Editing a minibinder against a YhcH/YjgK/YiaL family protein

The target is a YhcH/YjgK/YiaL family protein from a Lachnospiraceae bacterium.

Target sequence: MILDQIGNLSQYKDGSRLQQAITFIQTHDISRLPIGITKIDGERLFCNIQEYDSKHLEEVRGEAHQKYIDLQCILLGEEKIGYCPLDQAGSAVEADPEKDIWFYRNPSATELLLRTGMFVVFYPQDVHAPCQMLDQPARVKKAVFKILI

Starting binder: MSSKEFNKHLEKFKKEIEEKGLDSNEIIEAEYEDKIGYDFLLYFSNGEIWAADIGSSIIQKLDR

In silico complex, binder last:
Amino acid sequence: MILDQIGNLSQYKDGSRLQQAITFIQTHDISRLPIGITKIDGERLFCNIQEYDSKHLEEVRGEAHQKYIDLQCILLGEEKIGYCPLDQAGSAVEADPEKDIWFYRNPSATELLLRTGMFVVFYPQDVHAPCQMLDQPARVKKAVFKILI
Amino acid sequence: MSSKEFNKHLEKFKKEIEEKGLDSNEIIEAEYEDKIGYDFLLYFSNGEIWAADIGSSIIQKLDR
Repeated sequence: MILDQIGNLSQYKDGSRLQQAITFIQTHDISRLPIGITKIDGERLFCNIQEYDSKHLEEVRGEAHQKYIDLQCILLGEEKIGYCPLDQAGSAVEADPEKDIWFYRNPSATELLLRTGMFVVFYPQDVHAPCQMLDQPARVKKAVFKILI
Repeated sequence: MSSKEFNKHLEKFKKEIEEKGLDSNEIIEAEYEDKIGYDFLLYFSNGEIWAADIGSSIIQKLDR
């Protein structure tokens, strides 16, 4: 798991799986992308621009992916993301391997706070429960990059 | 996805649509995406398409 400011993306670029996604972020105004999926390199790299009201903790499950890395950028607002290592999440409560998703009980013991201008990277070993409110539900705009391993 | 699971999720999303002040009866088609991308797509009679996410329960109108 990586948590940092978008202005520091260059530190994670060279020689990494993130290189193509970081190059795209640095050469485009991603805040102008349409809500929904934009394919950057077919199934190898795509971005889902999401806009929503953040939710109560009880409405969100933990999730993990085995084929894709998540690079999530907060474009507007803020949210909490519950986090734990996969080996601490227990058994999956539901799964859809065709969609590359396993669901877990919400890992709220560690809370990541993401604000506008921050990004987070979740690898296959990172269980995350995104989209949670801070004090009350509030508008969030987020770019979720999916990077094929 | 089984028809039972599909209908369970669809009924949940219809309730969320109504909570946003929209008429869920205007949904003319619902589709589960059996690939990486969107989870559900909800097609409205006015031509709008909404994406619904099973994990986070986010629903949102898509731009074209």

Every structure and binding effect described here is a computer prediction, not a measurement.

What does E33D/I59V do to the starting binder? It is predicted to stabilize the complex greatly, and becomes the incumbent, the design that further edits build on. The shorter acid at loop position 33 keeps its backbone hydrogen bond to target K99, while strand position 59 has no steady contact before or after. Elsewhere, binder I54 gains packing against target F103, and binder G55 a backbone hydrogen bond with target R61. The benefit may be indirect, and neither edit can be credited alone.

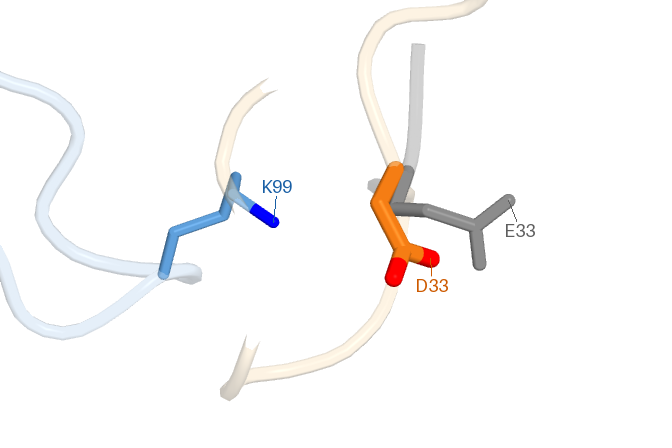
E33D beside target K99, with the old side chain gray, the new one orange and the target blue. The close-ups each come from a single predicted structure, whose polar contacts are dashed; the discussion ignores those that don't recur across predictions.

How does Y38M/G55K fare? By the model, this variant is far less likely to bind, and it has no reliable placement on the target. In the incumbent's loops, Y38 rests on target G36 and I37 and hydrogen-bonds to the latter's backbone, while G55 bonds with target R61. Disturbing either site could be responsible.

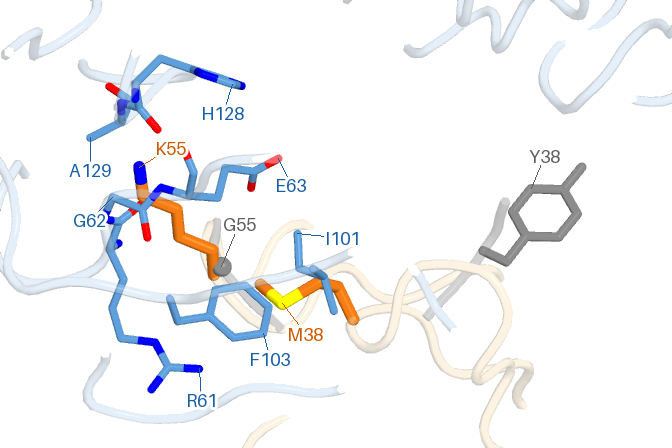
Y38M/G55K laid onto the earlier pose, near target R61, E63 and F103.

What happens with H9Y/I36G? The pair is predicted to destabilize the complex. Tyrosine preserves the hydrogen bond from the binder's first helix to target E94. Glycine at loop position 36, however, gives up isoleucine's packing against target Y68, K99 and D100, and the bond to target R61 also disappears. An emptier, more flexible loop is a plausible cause.

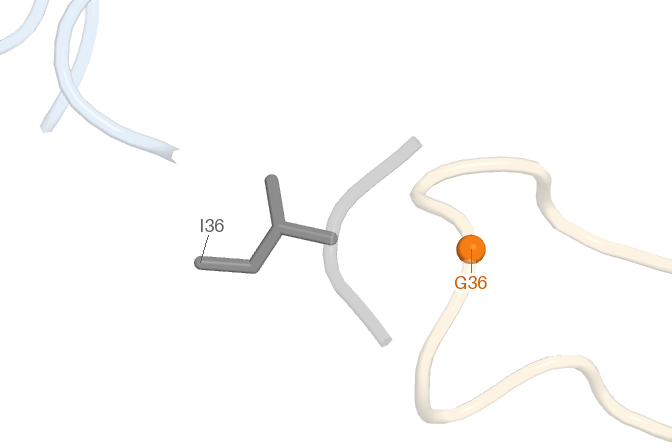
I36G, with the old binder laid onto the new pose and no target residue close enough to draw.

And Y32W/S56P? Binding is less likely, by the model. On the binder's first strand, tryptophan still leans on target K99 but loses tyrosine's hydrogen bond to target D96. Proline keeps loop position 56 against target C131, yet neighboring binder G55 loses its bond to target R61. Either loss may outweigh the polar contacts gained elsewhere.

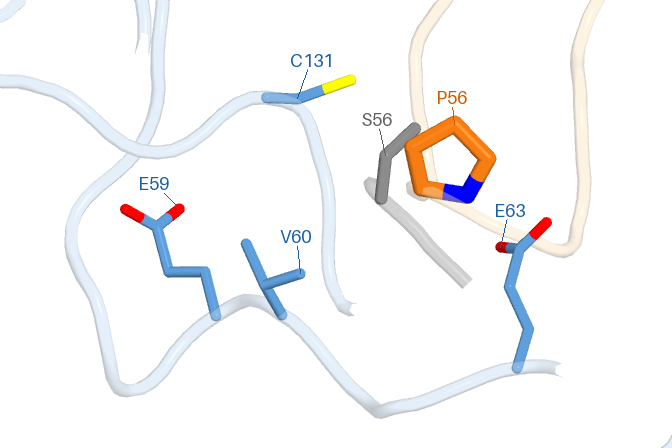
S56P among target E59, V60, E63 and C131.

What comes of I36P/S56T? This variant is predicted to stabilize the complex and takes over as the incumbent. Proline retains the packing on target Y68 and K99, though not D100, and threonine stays against target C131. Binder D39 regains a salt bridge to target K99, and binder L62 settles on target I35. Proline may stiffen its loop in a useful shape, but its effect cannot be separated from threonine's.

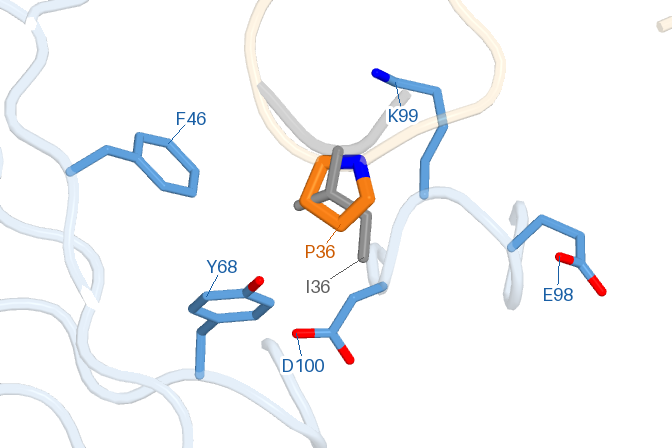
I36P with target F46, Y68, E98, K99 and D100.

How does D34T/L62Y compare? The model makes it much less likely to bind and finds no dependable arrangement for the complex. Binder D34 only grazes target E98 and K99 in the incumbent, whereas binder L62 makes a hydrophobic contact with target I35. A bulkier tyrosine might fit poorly there, though either loop edit could be at fault.

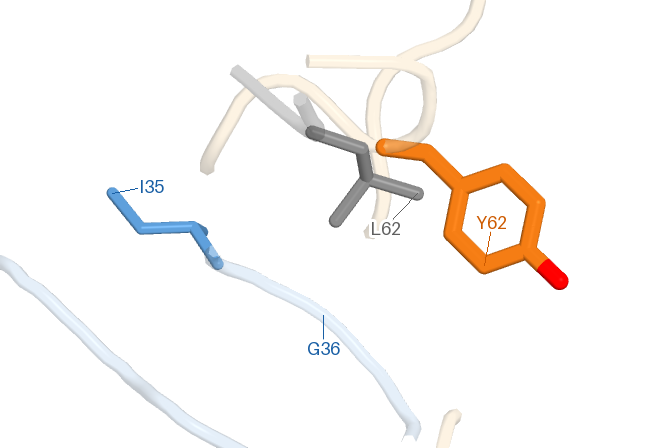
L62Y beside target I35 and G36.

What does E16W do by itself? It is predicted to destabilize the complex severely. Glutamate on the binder's first helix forms a salt bridge with target K55, despite lying near the acidic target E59. Tryptophan makes no lasting contact, and hydrogen bonds to target E94 and R61 vanish too. The charge pair may help position this side of the binder.

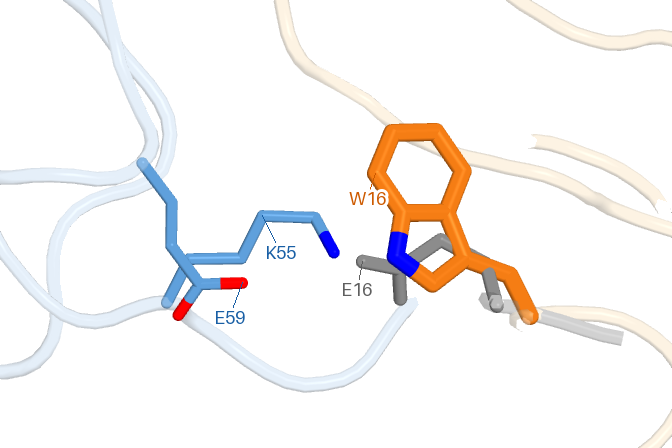
E16W near target K55 and E59.

What if two loop acids become amides, in D39N/D63N? The variant is far less likely to bind, by the model. Binder N39 still touches target K99 but lacks the charge for a salt bridge. Binder N63 only skims target P34 and I35, where aspartate packs and hydrogen-bonds to the backbone of I35. Similar shape seems insufficient at one or both positions.

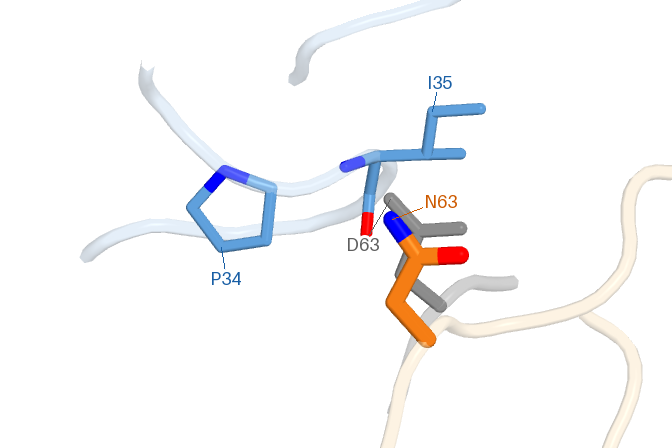
D63N next to target P34 and I35.

How about an aromatic ring there, with D63F? This edit is predicted to destabilize the complex. Phenylalanine lies against target P34 but loses the hydrogen bonds to target I35, and binder L62 slips off that residue as well. This stretch of target backbone appears to favor aspartate's hydrogen bonding over hydrophobic bulk.

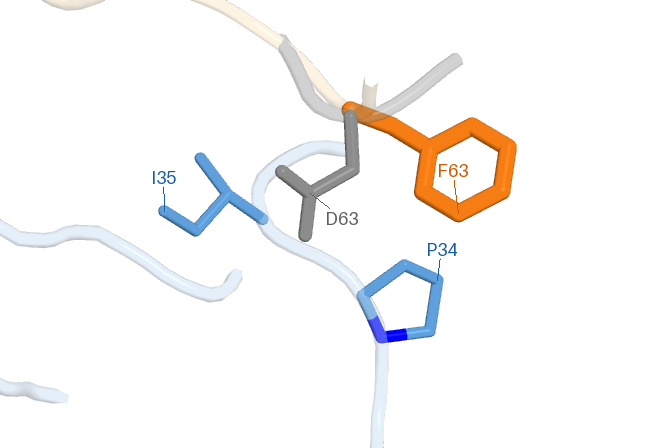
D63F alongside target P34 and I35.

What does G55K do when binder Y38 stays in place? Binding becomes much less likely, by the model, and no trustworthy pose emerges. This edit alone is therefore enough for a large loss. Glycine's backbone bonds with that of target R61 in the incumbent, a close approach that may leave no room for lysine or require a bend that favors glycine.

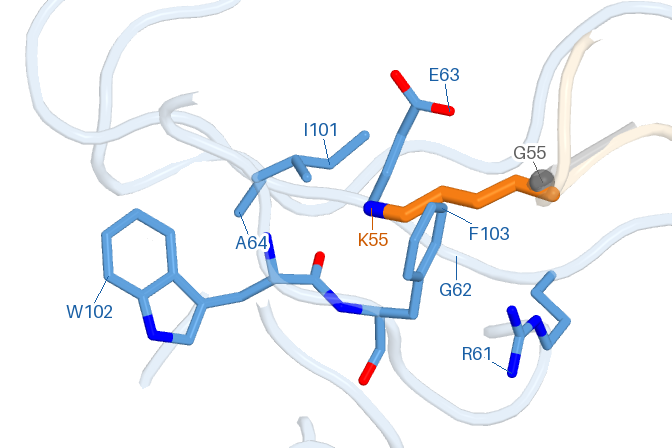
G55K laid onto the earlier pose, near target R61, G62, E63 and F103.

Where does H9N/K35E lead? It is predicted to destabilize the complex. Asparagine on the binder's helix loses histidine's hydrogen bond to target E94. Glutamate at loop position 35 keeps the backbone bond to target K99 and adds a salt bridge with target K39, but also approaches the like-charged target E43. The new attraction may not repay these costs.

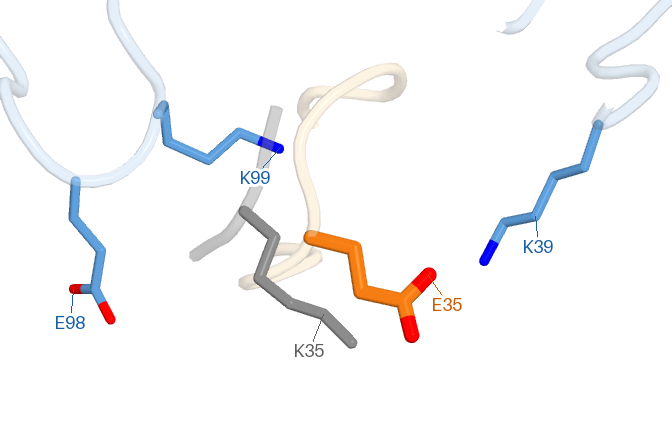
K35E with target K39, E98 and K99.

What is the effect of Y32H/D33E? By the model, the pair is less likely to bind. Histidine merely brushes target D96, where tyrosine makes a hydrogen bond, perhaps because its reach is shorter. Binder position 33 loses its backbone bond to target K99, although glutamate makes that bond in the starting design, so the loss probably depends on its surroundings.

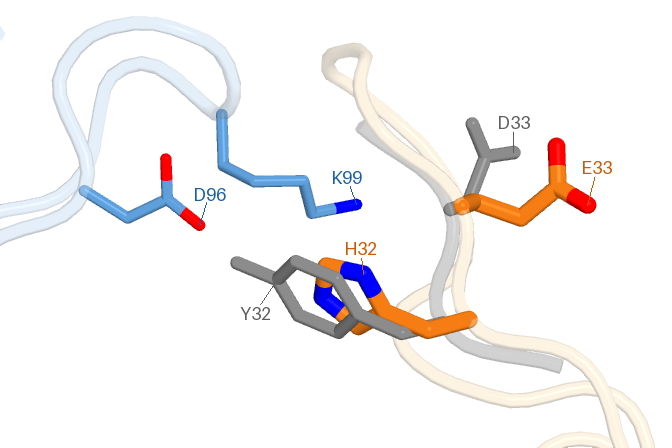
Y32H/D33E beside target D96 and K99.

What follows from the charge reversal D34K? It is predicted to stabilize the complex, and the variant becomes the incumbent. Old and new loop residues alike make only glancing contact with target E98 and K99, so the contacts do not explain the gain. A friendlier charge near target E98 is one possibility.

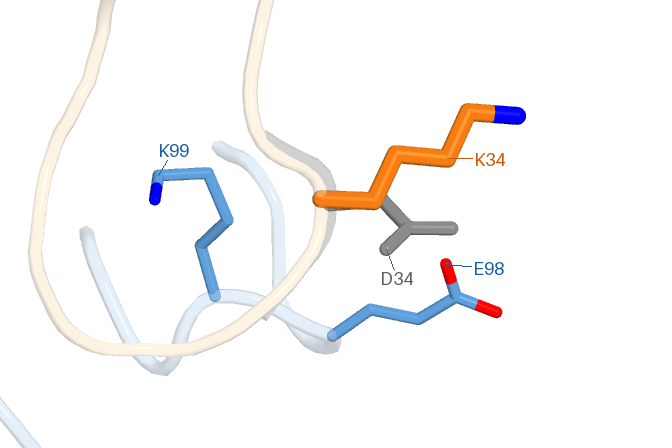
D34K near target E98 and K99.

How does T56E/Q60E turn out? This variant is far less likely to bind, by the model, which cannot place it with confidence. In the incumbent, loop residue T56 sits on target C131, while strand residue Q60 packs against target I35 and Q50 and hydrogen-bonds to the backbone of target E51. Burying charge at either site could be costly, and glutamate lacks glutamine's side-chain hydrogen bond donor.

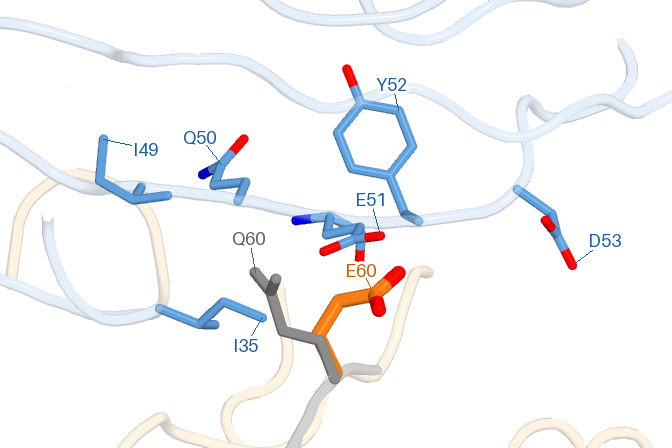
Q60E laid onto the earlier pose, near target I35, Q50, E51 and Y52.

What about P36Y/Y38I? These loop edits are predicted to destabilize the complex strongly. The large tyrosine at binder position 36 trades target Y68 and K99 for target I37, K39, E43 and F46. Binder I38 still touches target I37 but has no hydroxyl to bond with its backbone, and loses target G36. The new packing apparently cannot replace the old arrangement.

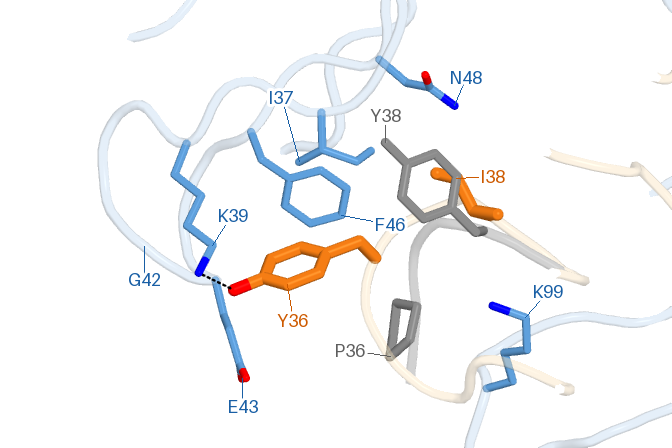
P36Y/Y38I among target I37, K39, E43, F46 and K99.

What does trimming one carbon with I54V do? It leaves the design less likely to bind, by the model. Valine in this loop packs against target F103, as isoleucine does, while binder H9 loses its hydrogen bond to target E94. The smaller side chain may fill the site less well, though the contacts give no direct explanation.

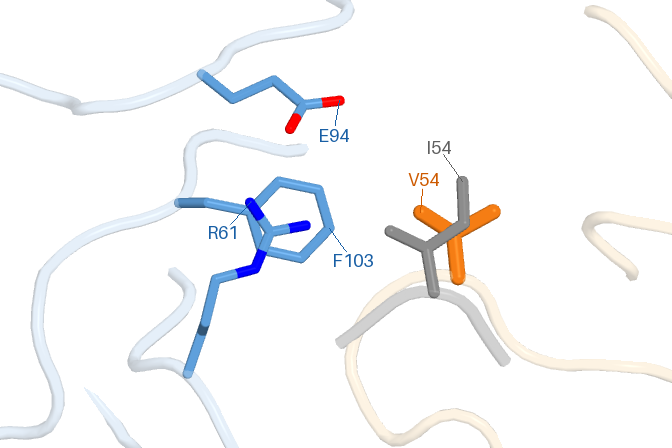
I54V with target R61, E94 and F103.

How does the complex respond to Y32P/I54Q? The edits are predicted to destabilize it greatly. Proline, generally ill suited to a strand, loses tyrosine's contacts with target D96 and K99. Glutamine stays on target F103 and forms its own hydrogen bond to target D96, but binder P36 leaves target K99 and the bond to target R61 breaks. Reaching D96 from another position seems inadequate compensation.

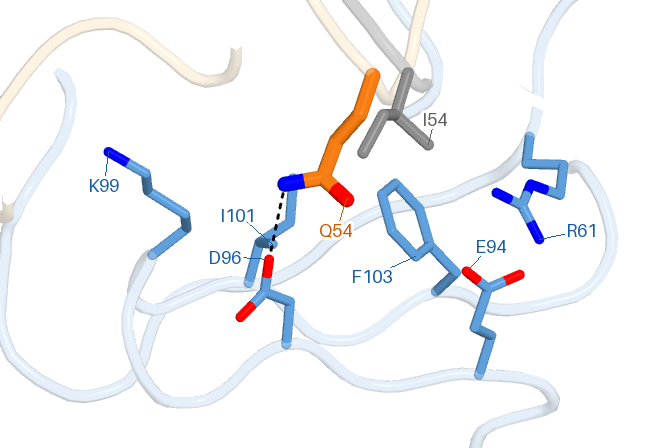
I54Q near target R61, D96, K99 and F103.

What results from Y32K/K35W? By the model, binding is much less likely, with no convincing pose. Lysine removes the binder ring and hydroxyl that meet target K99 and D96, and could repel K99. Tryptophan adds bulk where the binder's loop backbone bonds to that same lysine. Either edit could contribute.

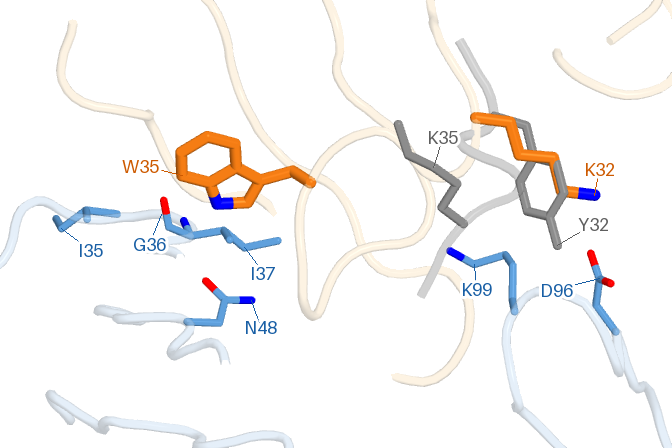
Y32K/K35W laid onto the earlier pose, near target I37, D96 and K99.

The best design overall carries E33D/D34K/I36P/S56T/I59V. By the model, it is far more likely to bind than the starting design, and its interface is confidently predicted.

Final binder: MSSKEFNKHLEKFKKEIEEKGLDSNEIIEAEYDKKPGYDFLLYFSNGEIWAADIGTSIVQKLDR

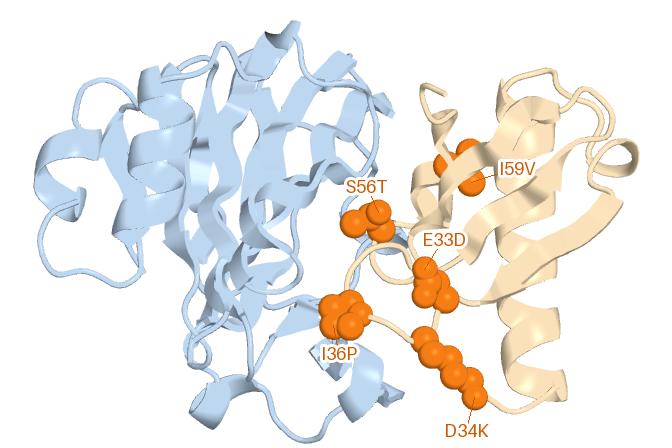
The whole final complex, with the target pale blue, the binder pale orange and side chains that differ from the start as orange spheres.

What, then, does this target want from a binder? The predictions favor surrounding target K99 with the backbone of binder positions 33, 35 and 38, a compact proline at 36 and an acid at 39. They favor tyrosines at binder positions 32 and 38, bonding to target D96 and the backbone of target I37, and lysine over aspartate at 34.

Further along the binder, they favor isoleucine at 54 against target F103, glycine at 55 against target R61, and T56 and I58 on target C131. Binder Q60, L62 and D63 gather around target I35, while H9 and E16 on the binder's helix reach target E94 and K55.

The evidence is cleanest at binder positions 16, 34, 54, 55 and 63, each edited alone; the rest comes from paired edits or modelled contacts. The predictions argue against putting a long side chain at 55, shortening I54, replacing either interface tyrosine, or exchanging the acids at 16 and 63 for aromatic bulk.